The target is a bacterial HNH domain-containing protein, possibly a single domain of a longer chain. The binder is a nanobody (VHH) of 122 residues.

Target sequence: MFASPEREAGMIGEYECELCERIVGEVTKHHLIPRTRHSNKKNKKEFDRTEVRTRLALFCRPCHKQVHAVLTEKQLERDYNTLDFLKEHEEIAKFIAWIKTKPAGTQVTVRTNKKKGR

Starting nanobody: EVQLQASGGGFVQPGGSLRLSCAASGSLLRVGAVGWFRQAPGKEREFVSAIETVGGSESYYADSVKGRFTISRDNSKNTVYLQMNSLRAEDTATYYCAPGSRLYGRGAEDYWGQGTQVTVSS

A model of the two together, with the target as the first chain:
């Protein structure tokens, strides 16, 4: 199991999720440039270490989980490294529309497209 | 989405000091970090400093300002401060602040507001 944002300790309080915009009791930090990708040769001059550390968004746990379920770290680094690009992604946009109709404490159900038995 | 407004710029002599303020329209707890960029005429924008606004107070500085500038936050006032000491002519620029999610990328300037002018001149 990779170390992932889903296992990061959440910050408890009253926050706005920057992806779904609900007011929620817990958020985690999402690095828009995944920290494990910042030093590869192709991205060396485009994303310095300071950008990787400071380009942060606060996501509630369901949104954070969904983003990493839908997108690889390579895709996040290359194609979806801004909030606007994330919100434009078809599957992310559908999830946002859905989660906005749910109470702040709603647990994310597992997506129906499971890999097991395929 | 929280709006951030930079203020506190002005004219100062080399070696002088200024303190910039970045005031949020709502709670700083609605963003993960606040950062400062600056842009001089004819130059690309340049990262200056950033601070995490939720959780710990980890701070970041560009090499060109490290040791001279200090970033801090006051969550009760929903404001981030940039204390600028030992100012030099090359610090002359318009200074902008923005949330961490909007520090970089397409359309970032839409979130930066008007900025505040710092002019260091004898």
């Amino acid at each position: 199991m990779f170390a992932s944002p889903e296992r990061e300790a959440g910050m408890i309080g009253e926050y706005e999720c920057e992806l779904c915009e609900r007011i929620v009791g817990e958020v985690t930090k999402h690095h828009l440039i995944p920290r494990t990708r910042h030093s590869n040769k192709k991205n060396k001059k485009e994303f310095d270490r300071t950008e990787v550390r400071t380009r942060l968004a606060l996501f509630c746990r369901p949104c954070h989980k969904q983003v990493h379920a839908v997108l690889t770290e390579k895709q996040l680094e290359r194609d979806y490294n801004t909030l606007d690009f994330l919100k434009e992604h078809e599957e992310i946009a559908k999830f946002i529309a859905w989660i906005k109709t749910k109470p702040a404490g709603t647990q994310v159900t597992v997506r129906t497209n499971k890999k097991k038995g395929r | 989405e929280v709006q951030l407004q930079a203020s506190g710029g002005g004219f100062v002599q080399p070696g002088g000091s200024l303190r910039l303020s970045c005031a949020a329209s709502g709670s700083l707890l609605r963003v993960g970090a606040v950062g400062w960029f600056r842009q001089a005429p004819g130059k690309e924008r340049e990262f200056v400093s950033a601070i995490e606004t939720v959780g710990g107070s980890e701070s970041y500085y560009a090499d060109s300002v490290k040791g001279r500038f200090t970033i801090s936050r006051d969550n009760s006032k929903n404001t981030v401060y940039l204390q600028m000491n030992s100012l030099r002519a090359e610090d002359t620029a318009t200074y902008y602040c923005a949330p961490g999610s909007r520090l970089y990328g397409r359309g970032a300037e839409d979130y930066w507001g008007q900025g505040t002018q710092v002019t260091v001149s004898s």

The site spans strand residues including Tyr15, Glu16, Lys29 and Leu56 to Leu58, a helical stretch from Thr50 to Thr54, and another from Leu83 to Glu88. Met11, Glu18 and Arg55 lie in loops. Numbering is sequential along each chain and follows no antibody scheme. All structures and outcomes here are model predictions, and experiments might disagree.

Each round starts from the parent sequence, meaning the best design up to that point. Substitutions are always in the nanobody.

## Round 1: Gly55Ala and Ser101Asn

The variant combining Gly55Ala in CDR2 with Ser101Asn in CDR3 is predicted to bind far worse. It yields no reliable pose, so there are no new contacts to read. In the parent sequence, Gly55 grazes target Met11, while Ser101 hydrogen-bonds to target Glu18, pairs backbones with Leu56 and rests against Ala57 and Leu83. Either substitution could be responsible, and neither is kept.

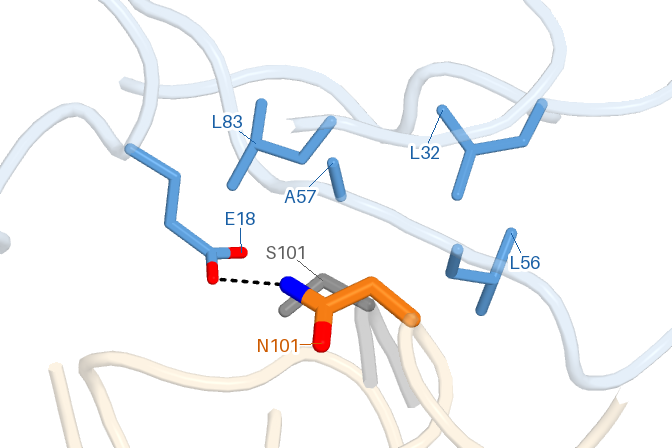
Ser101Asn near target Glu18, Leu56, Ala57 and Leu83, with the old side chain gray, the new one orange and target residues blue. Only one of the repeated predictions is pictured each time, with dashes for its possible hydrogen bonds; the text follows the consensus of the predictions, so the two can differ.

## Round 2: Ala33Val

In silico, Ala33Val in CDR1 improves affinity over the parent sequence. Alanine hardly reaches target Thr54 and Leu56, whereas valine packs against Leu56, and the nanobody's Tyr104 also settles onto Thr54. The branched side chain probably fills a small gap beside the leucine, burying nonpolar surface. Val33 is carried forward.

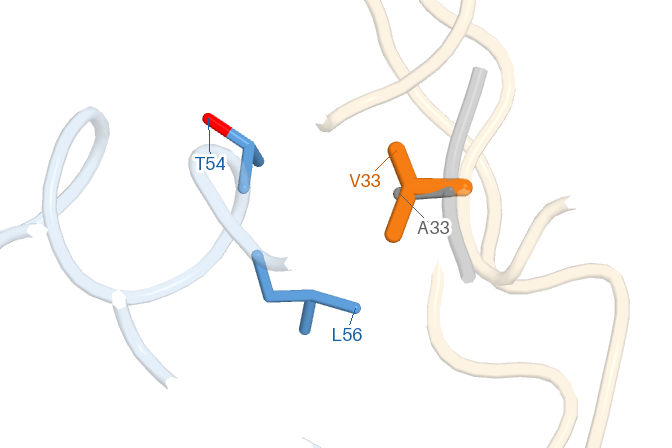
Ala33Val beside target Thr54 and Leu56.

## Round 3: Gly32Met

Relative to the parent sequence, Gly32Met in CDR1 makes the modelled interaction much weaker. Glycine only brushes target Leu56 and Leu58, while methionine lies against both, plus Lys29 and Ala57. However, the nanobody's Ser101 loses its packing on Ala57, and Tyr104 its packing on Thr54. A side chain here may disturb how the loops sit. Gly32 stays.

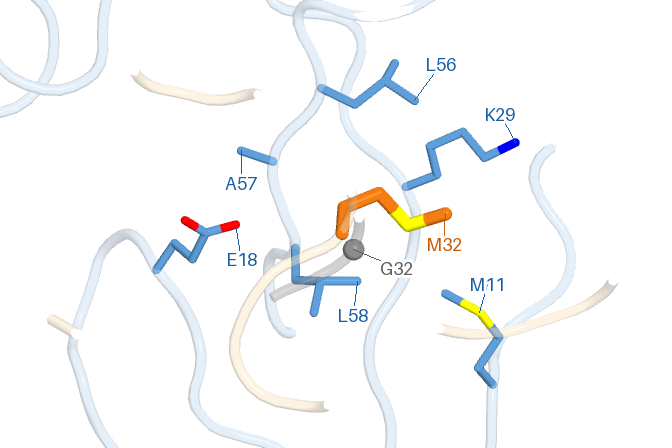
Gly32Met among target Lys29, Leu56, Ala57 and Leu58.

## Round 4: Gly32Asn

With Gly32Asn, predicted binding is far worse. Asparagine hydrogen-bonds to the backbone of target Leu56 and packs against Leu56 and Leu58, but the nanobody's Leu29 comes off target Tyr15. Polar and nonpolar replacements both add local contacts and both fare badly, suggesting that this position needs glycine's small size or backbone freedom.

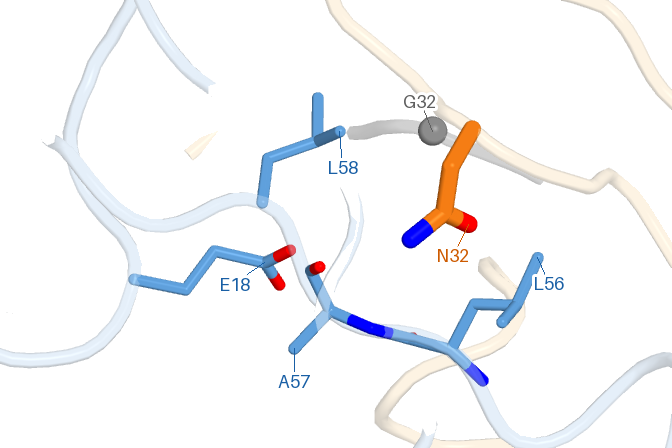
Gly32Asn next to target Glu18, Leu56 and Leu58.

## Round 5: Gly100Ala

The computed affinity of Gly100Ala, in CDR3, is on par with the parent sequence. Glycine skims target Thr54 to Leu56, and alanine makes a backbone hydrogen bond with Arg55. The nanobody's Phe37 and Phe47 gain packing on target Glu51, but Ser101 loses its backbone pairing with Leu56 and Arg102 its salt bridge to Asp84. Gains and losses appear to cancel, and the substitution is not kept.

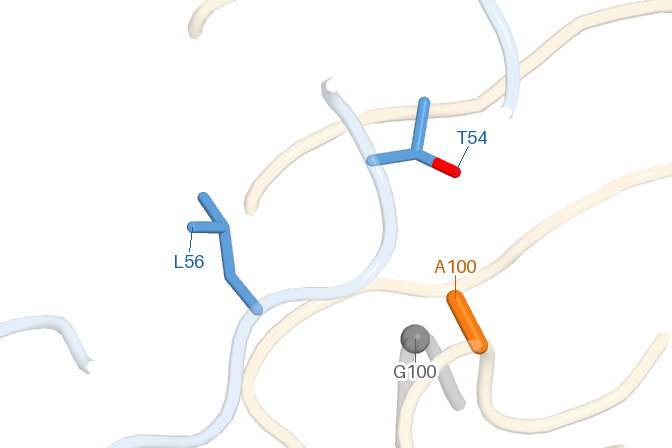
Gly100Ala near target Thr54 and Leu56.

## Round 6: Arg102Ser and Leu103Phe

Together, Arg102Ser and Leu103Phe in CDR3 greatly weaken the predicted interaction. Arg102 forms a salt bridge with target Asp84, despite the like charge of nearby Lys87, and serine holds no lasting contact. Phenylalanine extends leucine's packing from target Thr54 to Arg55, while the nanobody's Tyr104 loses packing on Thr54. The missing charge pair is a plausible cause, though this round cannot separate the substitutions. Both are dropped.

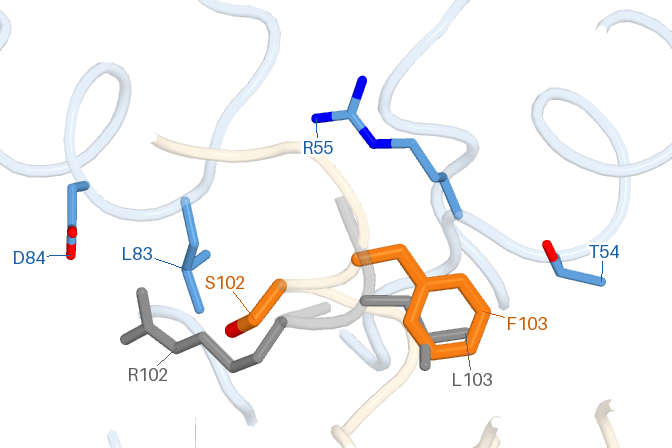
Arg102Ser and Leu103Phe with target Thr54, Arg55, Leu83 and Asp84.

## Round 7: Leu103Ser

The Leu103Ser variant is expected to bind about as well as the parent sequence. Serine gives up leucine's packing on target Thr54 and only grazes Arg55, and the nanobody's Tyr104 also lets go of Thr54. Framework residues may compensate, as the nanobody's Phe47 gains target Glu51 and Thr54, and Tyr60 gains Thr50. Leu103 remains, although its own contact seems dispensable.

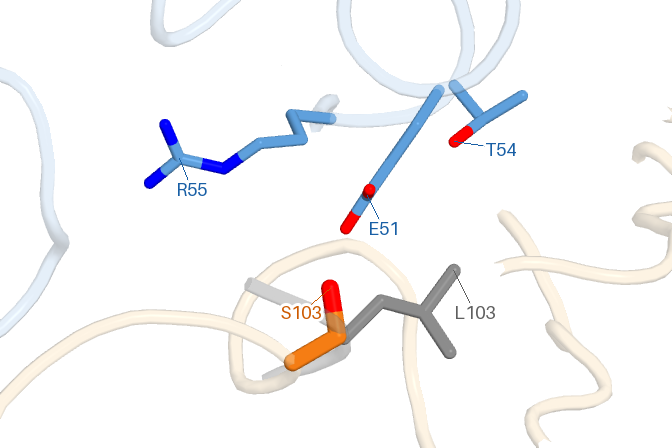
Leu103Ser near target Glu51, Thr54 and Arg55.

## Round 8: Ala50Asp

In silico, affinity falls steeply with Ala50Asp in CDR2. Alanine packs against target Thr54, and with aspartate the complex has no dependable pose. Burying a carboxylate in a close contact made by a methyl group would be costly, though no reliable structure supports that explanation. Ala50 stays.

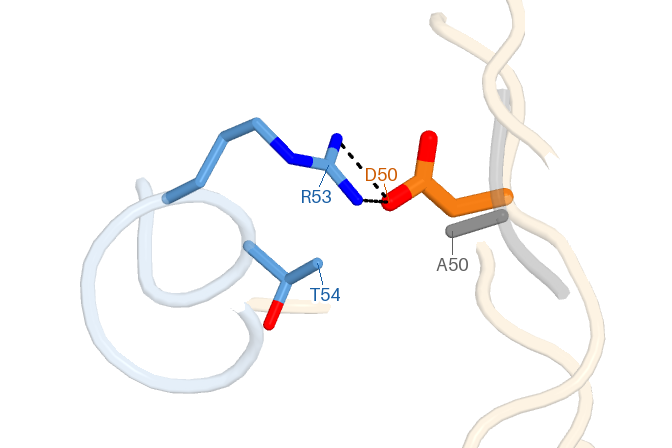
Ala50Asp beside target Arg53 and Thr54.

## Round 9: Ser101His

Compared with the parent sequence, Ser101His weakens the modelled interaction. Histidine preserves serine's hydrogen bond to target Glu18 and its packing on Leu83, but loses the backbone pairing with Leu56 and the contact with Ala57. The ring may be too bulky to let CDR3 lie close to this strand. Ser101 is retained.

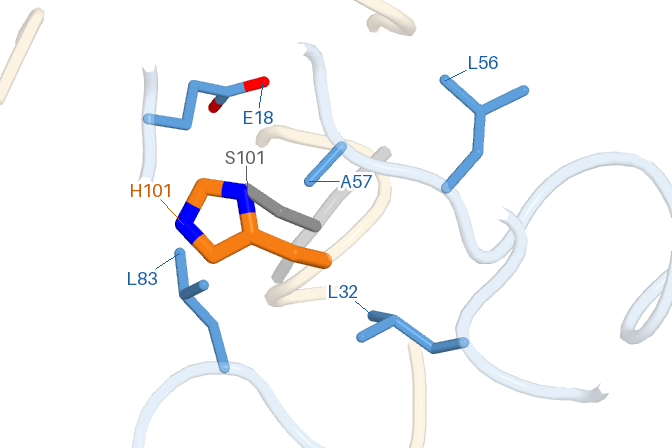
Ser101His among target Glu18, Leu56, Ala57 and Leu83.

## Round 10: Arg30Ser

The Arg30Ser variant, in CDR1, is predicted to bind better. Arginine pairs with the charge of target Glu16 in the starting design, but in the current parent sequence it only packs there. Serine hydrogen-bonds to the Glu16 backbone instead. Elsewhere, the nanobody's Glu1 gains a bond to Glu16 and Tyr111 meets Asp84, while Val54 loses target Tyr15 and Leu58. A short polar residue may suit this strand better than a long flexible one. Ser30 is carried forward.

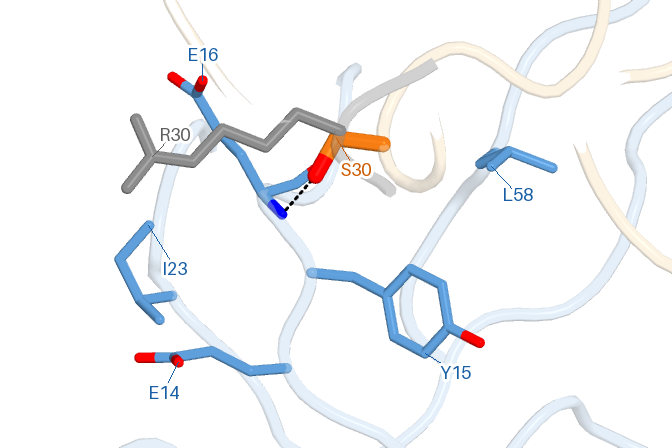
Arg30Ser near target Glu14, Tyr15 and Glu16.

## Round 11: Gly32Met

With Ser30 now in place, Gly32Met lowers computed affinity relative to the parent sequence. Methionine again turns glycine's light touch into packing, here on target Lys29, Leu56 and Leu58, but the nanobody's Ser30 loses its bond to the Glu16 backbone. As before, filling this space seems to cost contacts elsewhere. Gly32 stays.

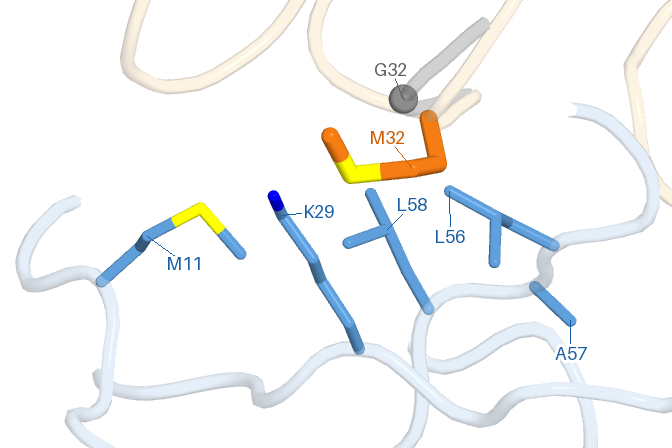
Gly32Met against target Lys29, Leu56 and Leu58.

## Round 12: Arg102Ile

Arg102Ile makes the predicted interaction much weaker. Arginine packs on target Leu83 and pairs with Asp84, whereas isoleucine finds no stable partner, and the nanobody's Tyr111 loses its packing on Asp84. Removing the positive charge near target Lys87 evidently does not make up for this. With the position now changed alone, arginine's reach and charge look important, and it is retained.

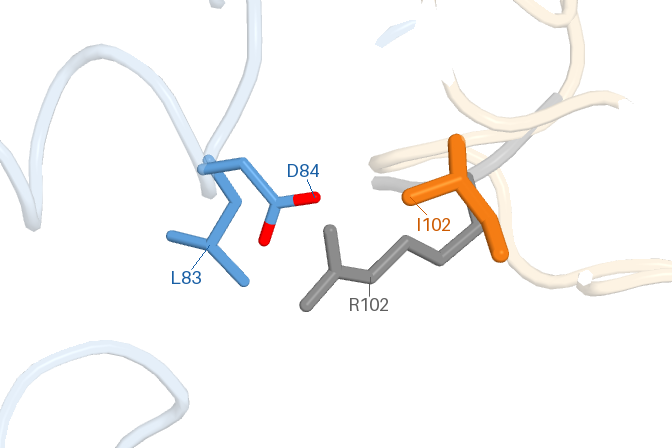
Arg102Ile near target Leu83 and Asp84.

## Round 13: Tyr104Arg

The Tyr104Arg variant, in CDR3, is expected to bind worse. Tyrosine lies against target Glu51, Thr54 and Arg55 and hydrogen-bonds to Thr54. Arginine gains a salt bridge to Glu51 and still touches Arg55, but leaves Thr54, while the nanobody's Tyr111 detaches from Asp84. An exposed charge pair may be worth less than the ring's broad coverage. Tyr104 stays.

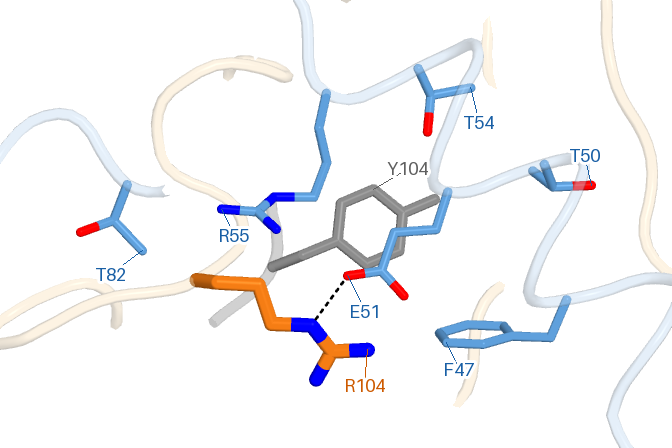
Tyr104Arg beside target Glu51, Thr54 and Arg55.

## Round 14: Leu103Gln

In silico, Leu103Gln reduces affinity. Glutamine replaces leucine's packing on target Thr54 with a hydrogen bond, while the nanobody's Tyr104 loses its own bond to Thr54, and Glu1 and Ser30 lose theirs to Glu16. Serine was tolerated here in an earlier parent sequence and also cost the Tyr104 bond, so neither polarity nor that loss explains the decline alone. Leu103 is retained.

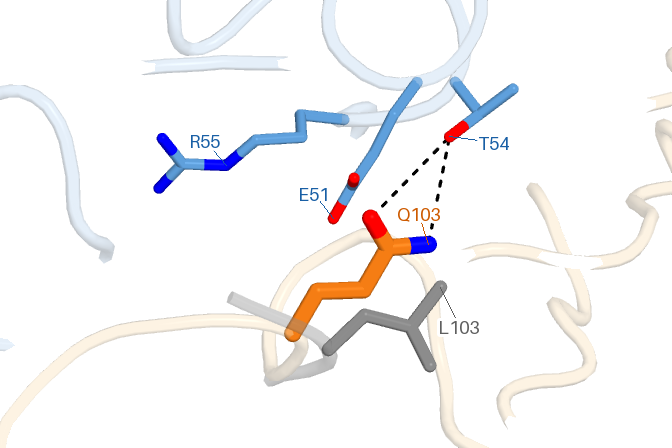
Leu103Gln near target Glu51, Thr54 and Arg55.

## Round 15: Ser30Arg and Ser101Thr

Relative to the parent sequence, Ser30Arg with Ser101Thr makes the modelled interaction far weaker. Restoring arginine trades the bond to target Glu16's backbone for packing. Threonine touches target Ala57 and Leu83 but lacks serine's hydrogen bonds with Glu18 and Leu56. Round 10 suggests the reversal carries some cost, and threonine's extra methyl may add crowding, but their shares are unknown. Neither is kept.

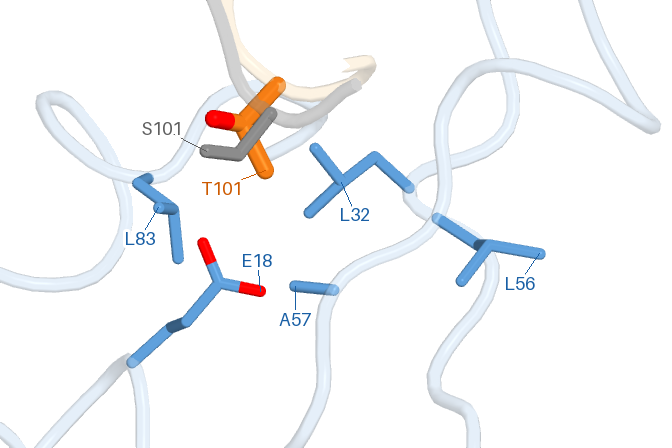
Ser101Thr among target Glu18, Leu56, Ala57 and Leu83.

## Round 16: Gly55Glu and Gly100Ile

The variant with Gly55Glu and Gly100Ile is predicted to bind better. Gly55 has no lasting contact, and glutamate only grazes target Met11 and Lys29. Isoleucine packs on target Thr54 and Arg55, which glycine merely skims. CDR1 also adjusts: Leu29 pairs backbones with target Glu16, Ser30 switches from hydrogen bonding to packing there, and Gly32's backbone bonds to Glu18. Isoleucine may fill space that alanine could not, but neither substitution is tested alone. Both are carried forward.

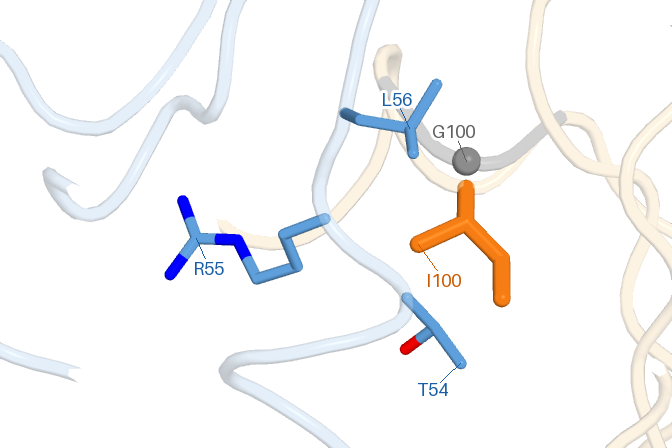
Gly100Ile beside target Thr54, Arg55 and Leu56.

## Round 17: Ser30Leu and Arg102Asn

Computed affinity drops sharply with Ser30Leu and Arg102Asn. Leucine packs on target Glu16 as serine does, but the nanobody's Leu29 loses its backbone pairing there. In this parent sequence, Arg102 forms its salt bridge with target Glu18 and packs on Leu83, whereas asparagine loses the bridge and scarcely reaches Leu83. This fits the earlier results at position 102, though Leu30 may contribute. Both are dropped.

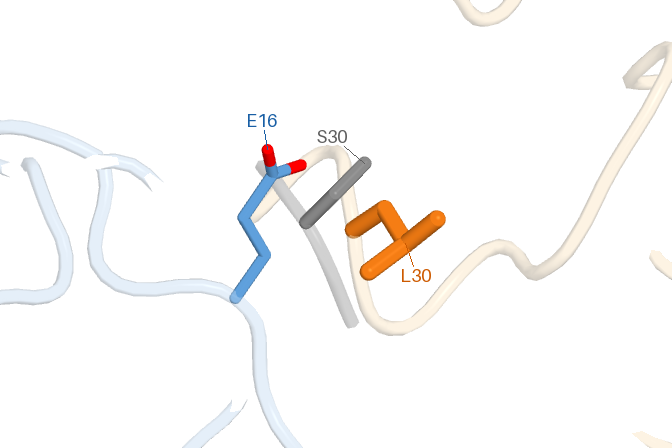
Ser30Leu next to target Glu16.

## Round 18: Arg106His

Arg106His in CDR3 leaves the predicted interaction neither stronger nor weaker. Both residues make a backbone hydrogen bond with target Asp84 and pack on Phe85. Histidine adds packing on Asp84 and a hydrogen bond to Glu88 without evident benefit, so the shared contacts may matter more than the charge. Arg106 stays.

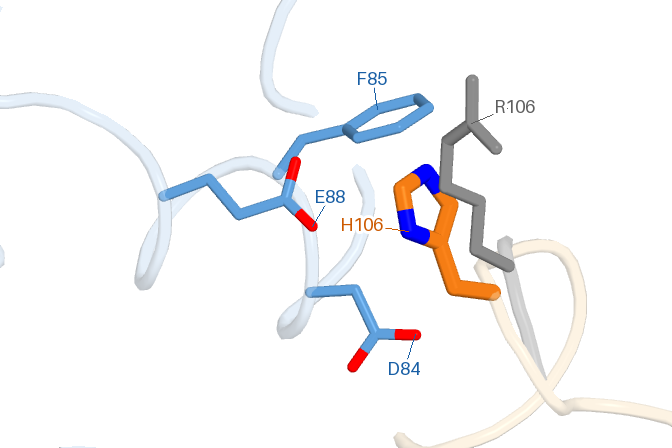
Arg106His near target Asp84, Phe85 and Glu88.

## The resulting design

The best design comes from round 16 and carries Arg30Ser, Ala33Val, Gly55Glu and Gly100Ile. It is predicted to bind far better than the starting nanobody, with a confidently modelled interface.

Final sequence: EVQLQASGGGFVQPGGSLRLSCAASGSLLSVGVVGWFRQAPGKEREFVSAIETVEGSESYYADSVKGRFTISRDNSKNTVYLQMNSLRAEDTATYYCAPISRLYGRGAEDYWGQGTQVTVSS

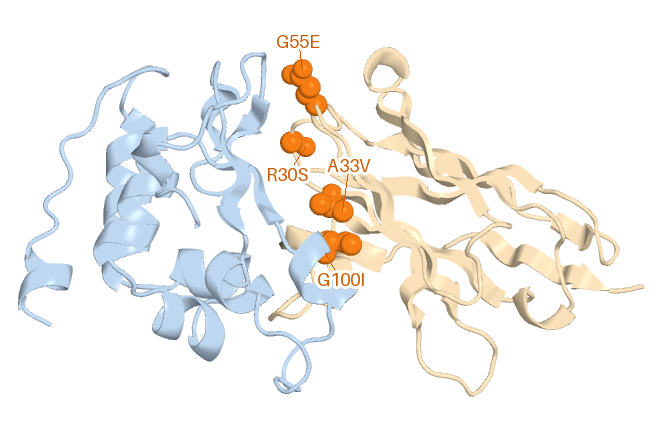
The whole final complex, with the target pale blue, the nanobody pale orange and side chains that differ from the start as orange spheres.

## What this target wants

The predictions favor close nonpolar packing over target Thr54, Arg55 and Leu56. Nanobody Val33 has the clearest support, and Ile100 is beneficial at least in combination with Glu55. Next to this patch, tyrosine at 104 covers target Glu51 and Arg55 and is preferred to arginine.

Along target Glu16 and Glu18, the predictions favor serine at nanobody positions 30 and 101, glycine at 32, and arginine at 102, which pairs with Asp84 or Glu18 depending on the design. Position 106 accepts arginine or histidine, and 103 accepts leucine or serine but fares worse with glutamine. Other contacts remain untested by substitution: nanobody Glu52 with target Lys29, Val54 with Met11, Tyr15 and Leu58, and framework Phe47 and Tyr60 with the helix around Thr54.

The modelled results argue against a side chain at 32, aspartate at 50, added bulk at 101 and removal of the arginine at 102. A new contact is not enough to justify a substitution here, since local gains often come with losses in the neighboring loops.